Interviewer: The target is a DUF2097 domain-containing protein from Methanosarcinales, and its site is mostly loops, with nonpolar side chains beside charged ones.

The target sequence is: MSERIDTEDATAIVKNYFNVVKGELKVGRIPLIDALDFNIISVETVDGLCVVKCEFRENVFSDKNLKYTIKLSMEKGDIIEVKRDDE

The starting minibinder, 67 residues long, is: NKVSRSKSRRIIKVLRIFKRHLQKSGTKELKRDVRKMLRLISDFASRNEVSRELRDLLSEVIEIVNN

Predicted complex (target, then binder):
Amino acid sequence: MSERIDTEDATAIVKNYFNVVKGELKVGRIPLIDALDFNIISVETVDGLCVVKCEFRENVFSDKNLKYTIKLSMEKGDIIEVKRDDE
Amino acid sequence: NKVSRSKSRRIIKVLRIFKRHLQKSGTKELKRDVRKMLRLISDFASRNEVSRELRDLLSEVIEIVNN
């Protein structure tokens, strides 16, 4: 797999990551992130890294968005770093 | 209490997702997990003015999980 990941790949990887690590984003095995106004703010390429900024609602009832910066390797899409950006 | 249009839309999306998954493969365990979230949505709907669309869909999904 010598192809670089694209925006669609990055989106899928980020959504899957949050579905796995945040129990509030699922009910049983039903992922809810698509109902939580998930939005890619930006995707940038820096030195072989894909830097994704995204946001989504904290939960179904909340008006608060969580914002994250995720760094992925371009080669495999491995998650290198996850940082919460909002205060 | 009035609920924002976007929040109502999100709850409706969640209820539609539940309906789709329950109609596809409504196991006892899935119904139990969905029922927990339905209690939260029902509490929300009892404390806030919500649209008829939301109330009708909520009632429909509750019926599915209880049958």

How do they meet?

Designer: Binder helices 1 and 2 lie against target residues including V27, I30, V60 and F61, with the acidic D37 and D63 alongside. All structures and binding outcomes here are computed predictions rather than experimental measurements.

Interviewer: What happens with binder mutations S25→F, in a loop, and I41→V, in helix 2?

Designer: The modelled interaction gets weaker, so the start remains the baseline, our best design so far. Neither residue at 25 touches the target steadily. Valine still meets target F61, perhaps less snugly with one carbon fewer, but either mutation could be responsible.

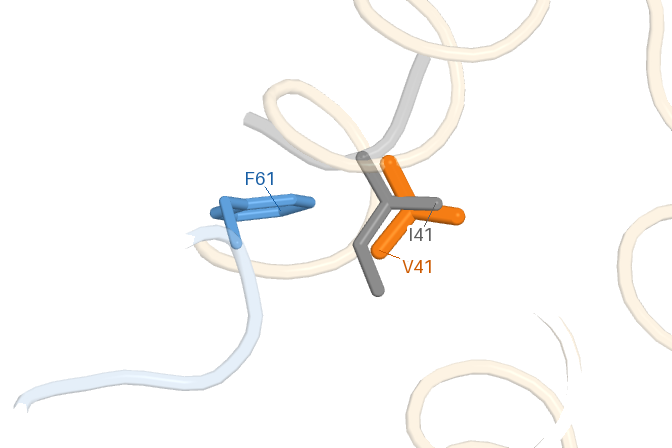
I41→V beside target F61, with the old side chain gray, the new one orange and target residues blue. Dashes in these pictures mark polar contacts in a single prediction; only those that persist from model to model count as bonds in the text.

Interviewer: And D33→L, in helix 2?

Designer: That is a large predicted loss. Aspartate rests against target G28, whereas leucine reaches target L25. Although new contacts form elsewhere, binder F18 and M37 both lose target V27, suggesting that leucine shifts how the helices sit.

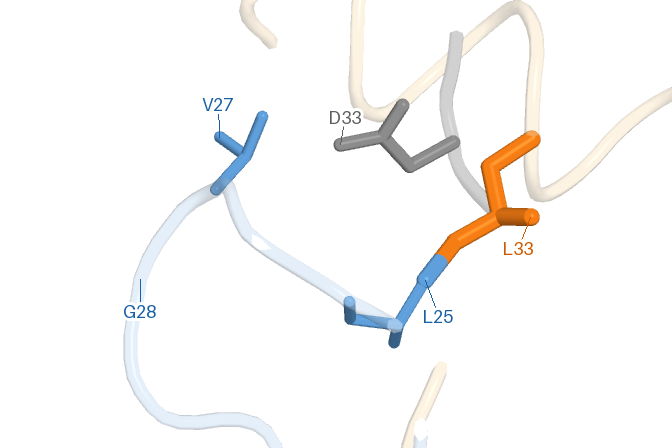
D33→L near target L25, V27 and G28.

Interviewer: What about R10→Y, in helix 1?

Designer: It comes out behind in the prediction. Arginine forms a salt bridge with target D37 and hydrogen bonds to the backbone of target V60 and S62. Tyrosine keeps much of the packing and hydrogen-bonds to D37, but apparently cannot replace that charged network.

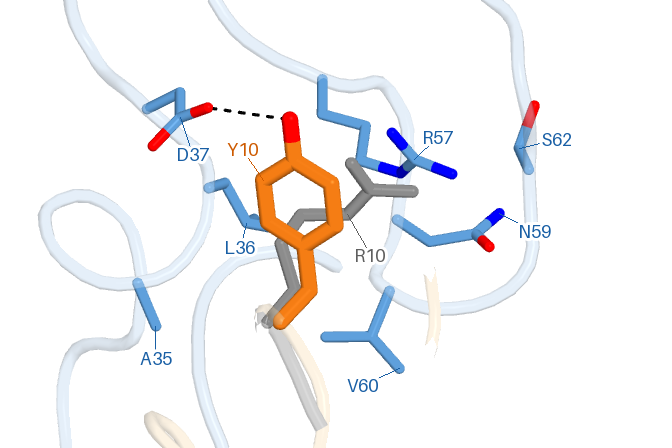
R10→Y among target L36, D37, R57, V60 and S62.

Interviewer: Take V14→A in helix 1, M37→Y in helix 2 and N67→Q at the tail.

Designer: This design is predicted to bind more tightly and becomes the baseline. Alanine only grazes target V60, where valine packs. Tyrosine keeps target V27 and trades F61 for L32, which binder F18 now reaches too. Position 67 has no stable contact either way. A smaller side chain may make room for the larger ring, though no mutation is isolated.

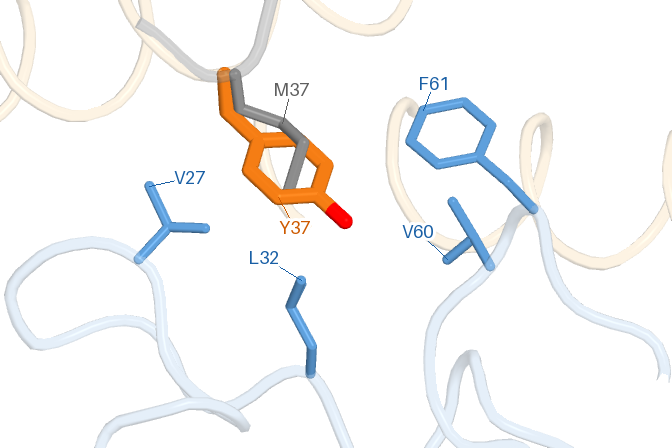
M37→Y with target V27, L32, V60 and F61.

Interviewer: How about F18→Y in helix 1, with L30→G and Y37→F in helix 2?

Designer: The calculation strongly disfavors them. Position 18 keeps its partners, glycine loses leucine's contact with target I30, and binder F37 exchanges target L32 for V60 and F61. Lost packing, a helix loosened by glycine or a hydroxyl among nonpolar groups could each contribute.

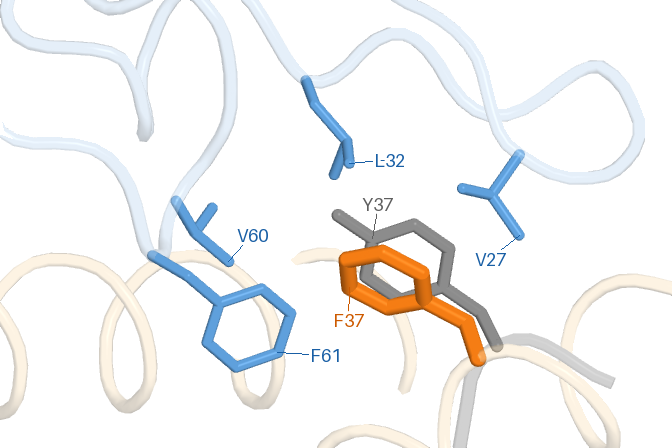
Y37→F with target V27, L32, V60 and F61.

Interviewer: What does S42→A do in helix 2?

Designer: The prediction is essentially unchanged, and the baseline keeps serine. Neither side chain has a lasting contact with the target.

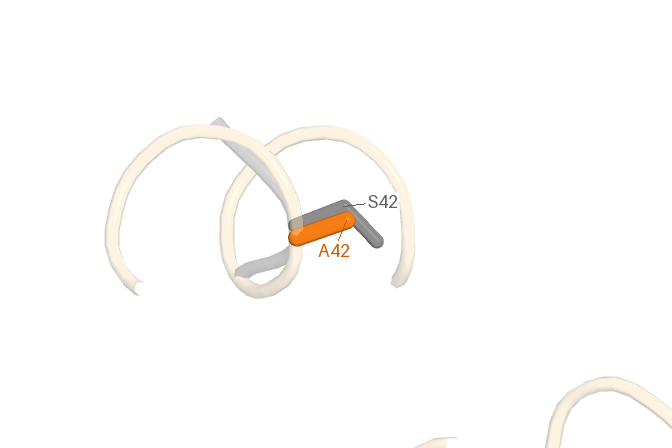
S42→A, with no target residue close enough to draw.

Interviewer: And K7→R in helix 1, together with L30→I?

Designer: They come out about level in the prediction and are not kept. Like lysine, arginine lies against target F61, bonds to its backbone and pairs with target D63. Isoleucine only skims target I30, which new packing by binder I17 and Y37 may offset.

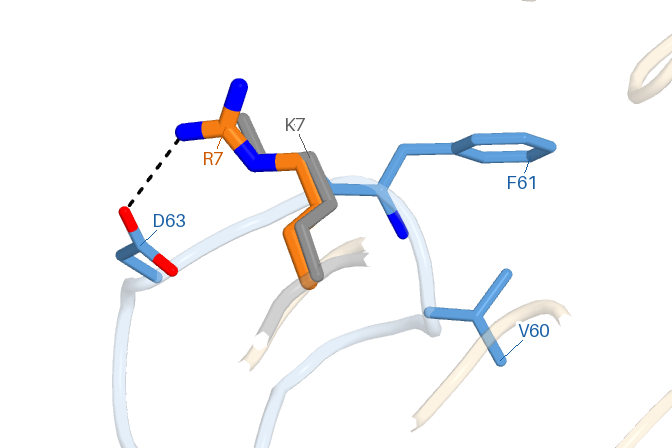
K7→R beside target V60, F61 and D63.

Interviewer: What comes of I17→R in helix 1, plus L30→F?

Designer: The modelled interaction gets much weaker. Arginine replaces light contacts with a hydrogen bond to the backbone of target P31, and phenylalanine retains target I30. However, binder F18 loses target I30 and L32, and binder D33 loses target V27. The bulkier pair may displace its neighbors.

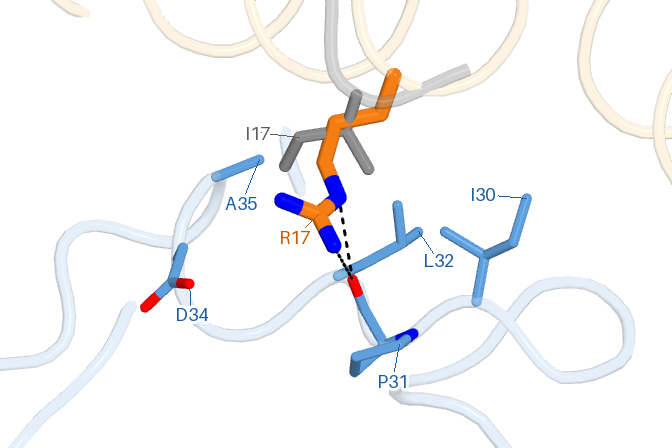
I17→R near target I30, P31, L32, D34 and A35.

Interviewer: How does D33→T fare?

Designer: It is predicted to bind more weakly. Threonine holds target V27 but gives up G28. Leucine also loses G28, so aspartate may fit this turn of the target loop better than either.

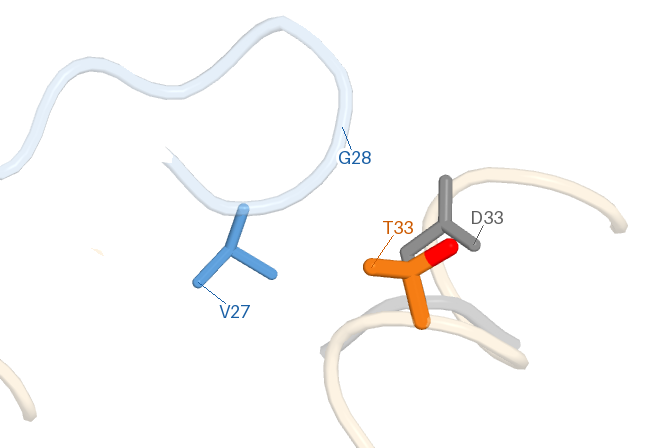
D33→T beside target V27 and G28.

Interviewer: Consider R9→F in helix 1 and V34→N in helix 2.

Designer: That design falls far behind in the prediction. Phenylalanine gives up arginine's salt bridge to target D37 and finds no stable partner. Asparagine, like valine, just brushes target V27 and I30, but a polar amide may suit those nonpolar surroundings poorly. Their effects cannot be separated here.

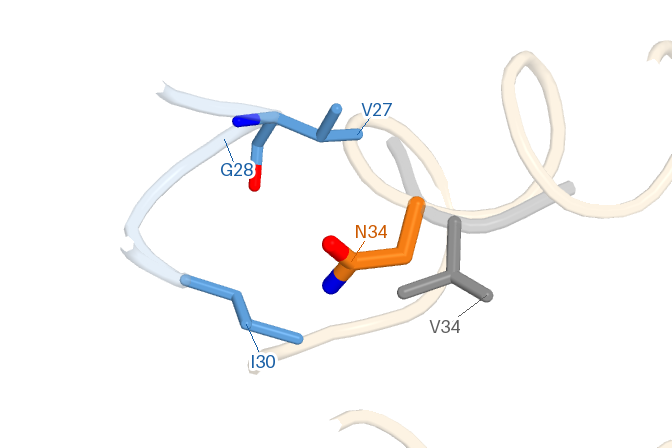
V34→N near target V27, G28 and I30.

Interviewer: What about F18→L and H21→G, both in helix 1?

Designer: They bring a predicted gain, and both join the baseline. Leucine keeps phenylalanine's contacts with target V27, I30 and L32, while glycine largely gives up histidine's contact with I30. Binder I17 now packs against target L32, and binder K13 bonds to the backbone of target D34. Less bulk may let the helix settle closer.

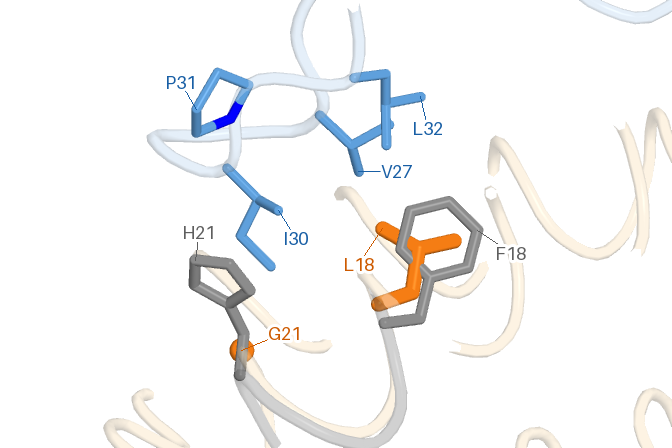
F18→L and H21→G with target V27, I30, P31 and L32.

Interviewer: And K7→S and K13→I in helix 1, with L40→I in helix 2?

Designer: Predicted binding hardly moves, so the baseline stands. Serine keeps the backbone bond to target F61 but loses the packing there and the D63 salt bridge. Binder I13 keeps target A35 but loses D34, and position 40 still meets F61. Those lysine contacts seem dispensable.

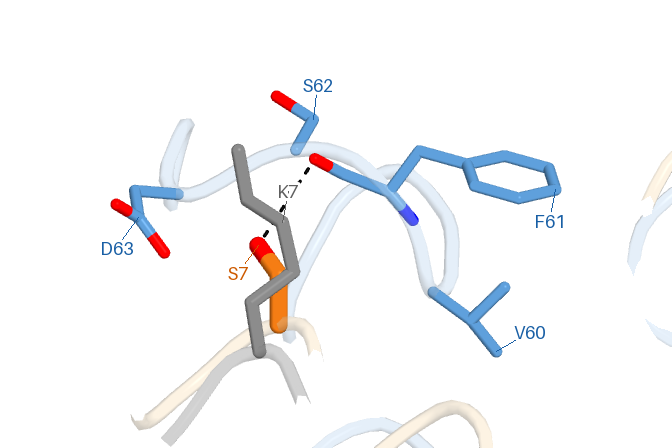
K7→S beside target V60, F61, S62 and D63.

Interviewer: What happens with A14→L and L18→Y?

Designer: The predicted loss is large. In the baseline, both positions face target L32 and its nonpolar neighbors. The new design cannot be placed reliably on the target, so crowding is only a guess.

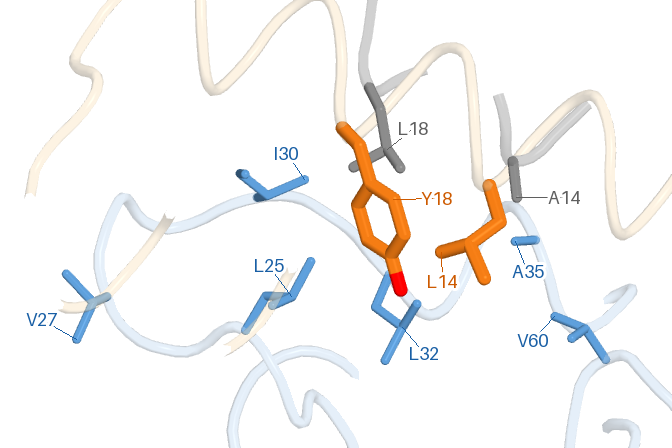
A14→L and L18→Y with target V27, I30, L32, A35 and V60.

Interviewer: How about K7→A alone?

Designer: The modelled interaction gets stronger, making this the baseline. Alanine still touches target F61, without lysine's backbone bond or salt bridge. Binder S6 now hydrogen-bonds to target D63, while binder K13 lets go of target D34. Since arginine and serine bring no gain in their combinations, a small, nonpolar, helix-favoring residue may suit this spot.

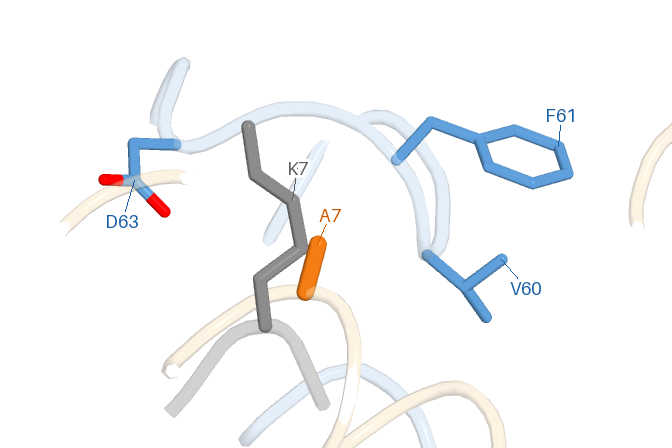
K7→A beside target V60, F61 and D63.

Interviewer: What do A7→K and L18→F do together?

Designer: They are heavily disfavored by the calculation. Lysine regains its polar contacts, but binder S6 loses target D63. Phenylalanine misses target I30, and binder I17 and V34 each lose a contact. Lysine alone would simply undo the previous gain, so the ring probably adds to the loss.

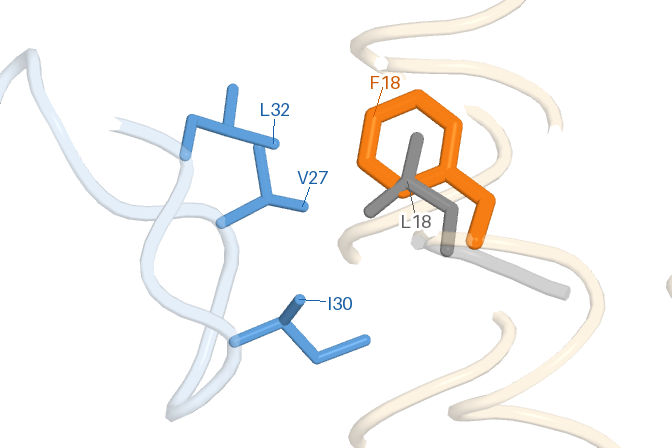
L18→F with target V27, I30 and L32.

Interviewer: And R9→P?

Designer: Predicted binding weakens. The salt bridge to target D37 disappears, as it does with phenylalanine, and proline may also distort helix 1.

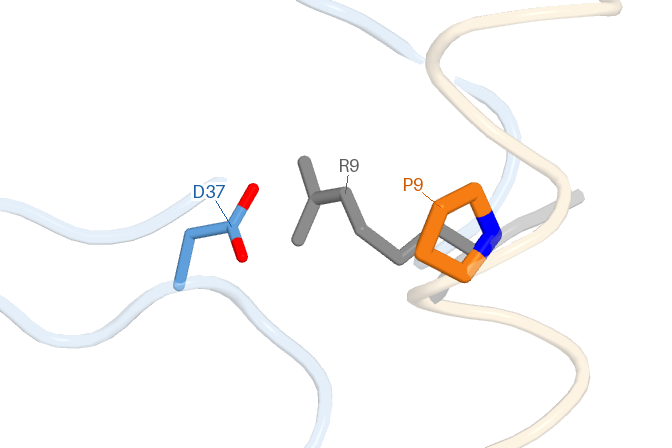
R9→P near target D37.

Interviewer: Which design is best overall?

Designer: The one carrying K7→A, V14→A, F18→L, H21→G, M37→Y and N67→Q. It comes out far ahead of the start in the prediction, with a confidently modelled interface.

Its sequence is: NKVSRSASRRIIKALRILKRGLQKSGTKELKRDVRKYLRLISDFASRNEVSRELRDLLSEVIEIVNQ

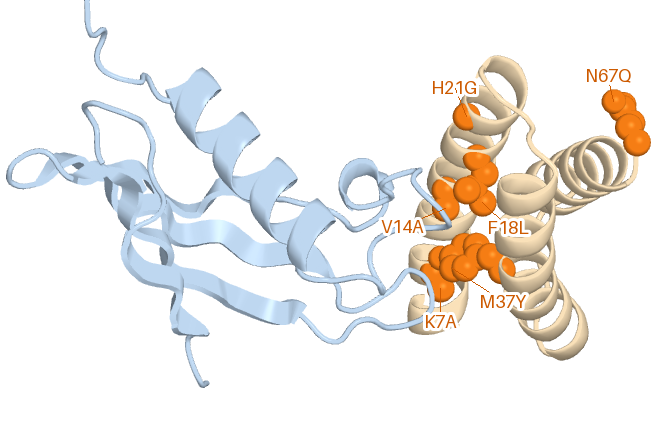
The final complex, with the target pale blue, the binder pale orange and side chains that differ from the start as orange spheres.

Interviewer: What does this target want from a binder?

Designer: The predictions favor covering two nonpolar patches. Binder A7, I11, L40, I41 and F44 gather around target F61. Binder I17, L18, L30, V34 and Y37 cover target V27, I30 and L32 with aliphatic side chains and one aromatic ring. Small residues at binder positions 14 and 21 accompany that packing, though their benefit appears only in combinations.

On the polar side, they favor arginines at binder positions 9 and 10 for target D37, with R10 also reaching target D63 and the backbone of V60 and S62. Aspartate is preferred at binder position 33, against target G28.

The calculations argue against replacing those three residues, and against combinations that add bulk around binder positions 14, 17 and 18 or put glycine at 30 or asparagine at 34. Not every salt bridge is worth keeping: at binder position 7, they prefer alanine to lysine.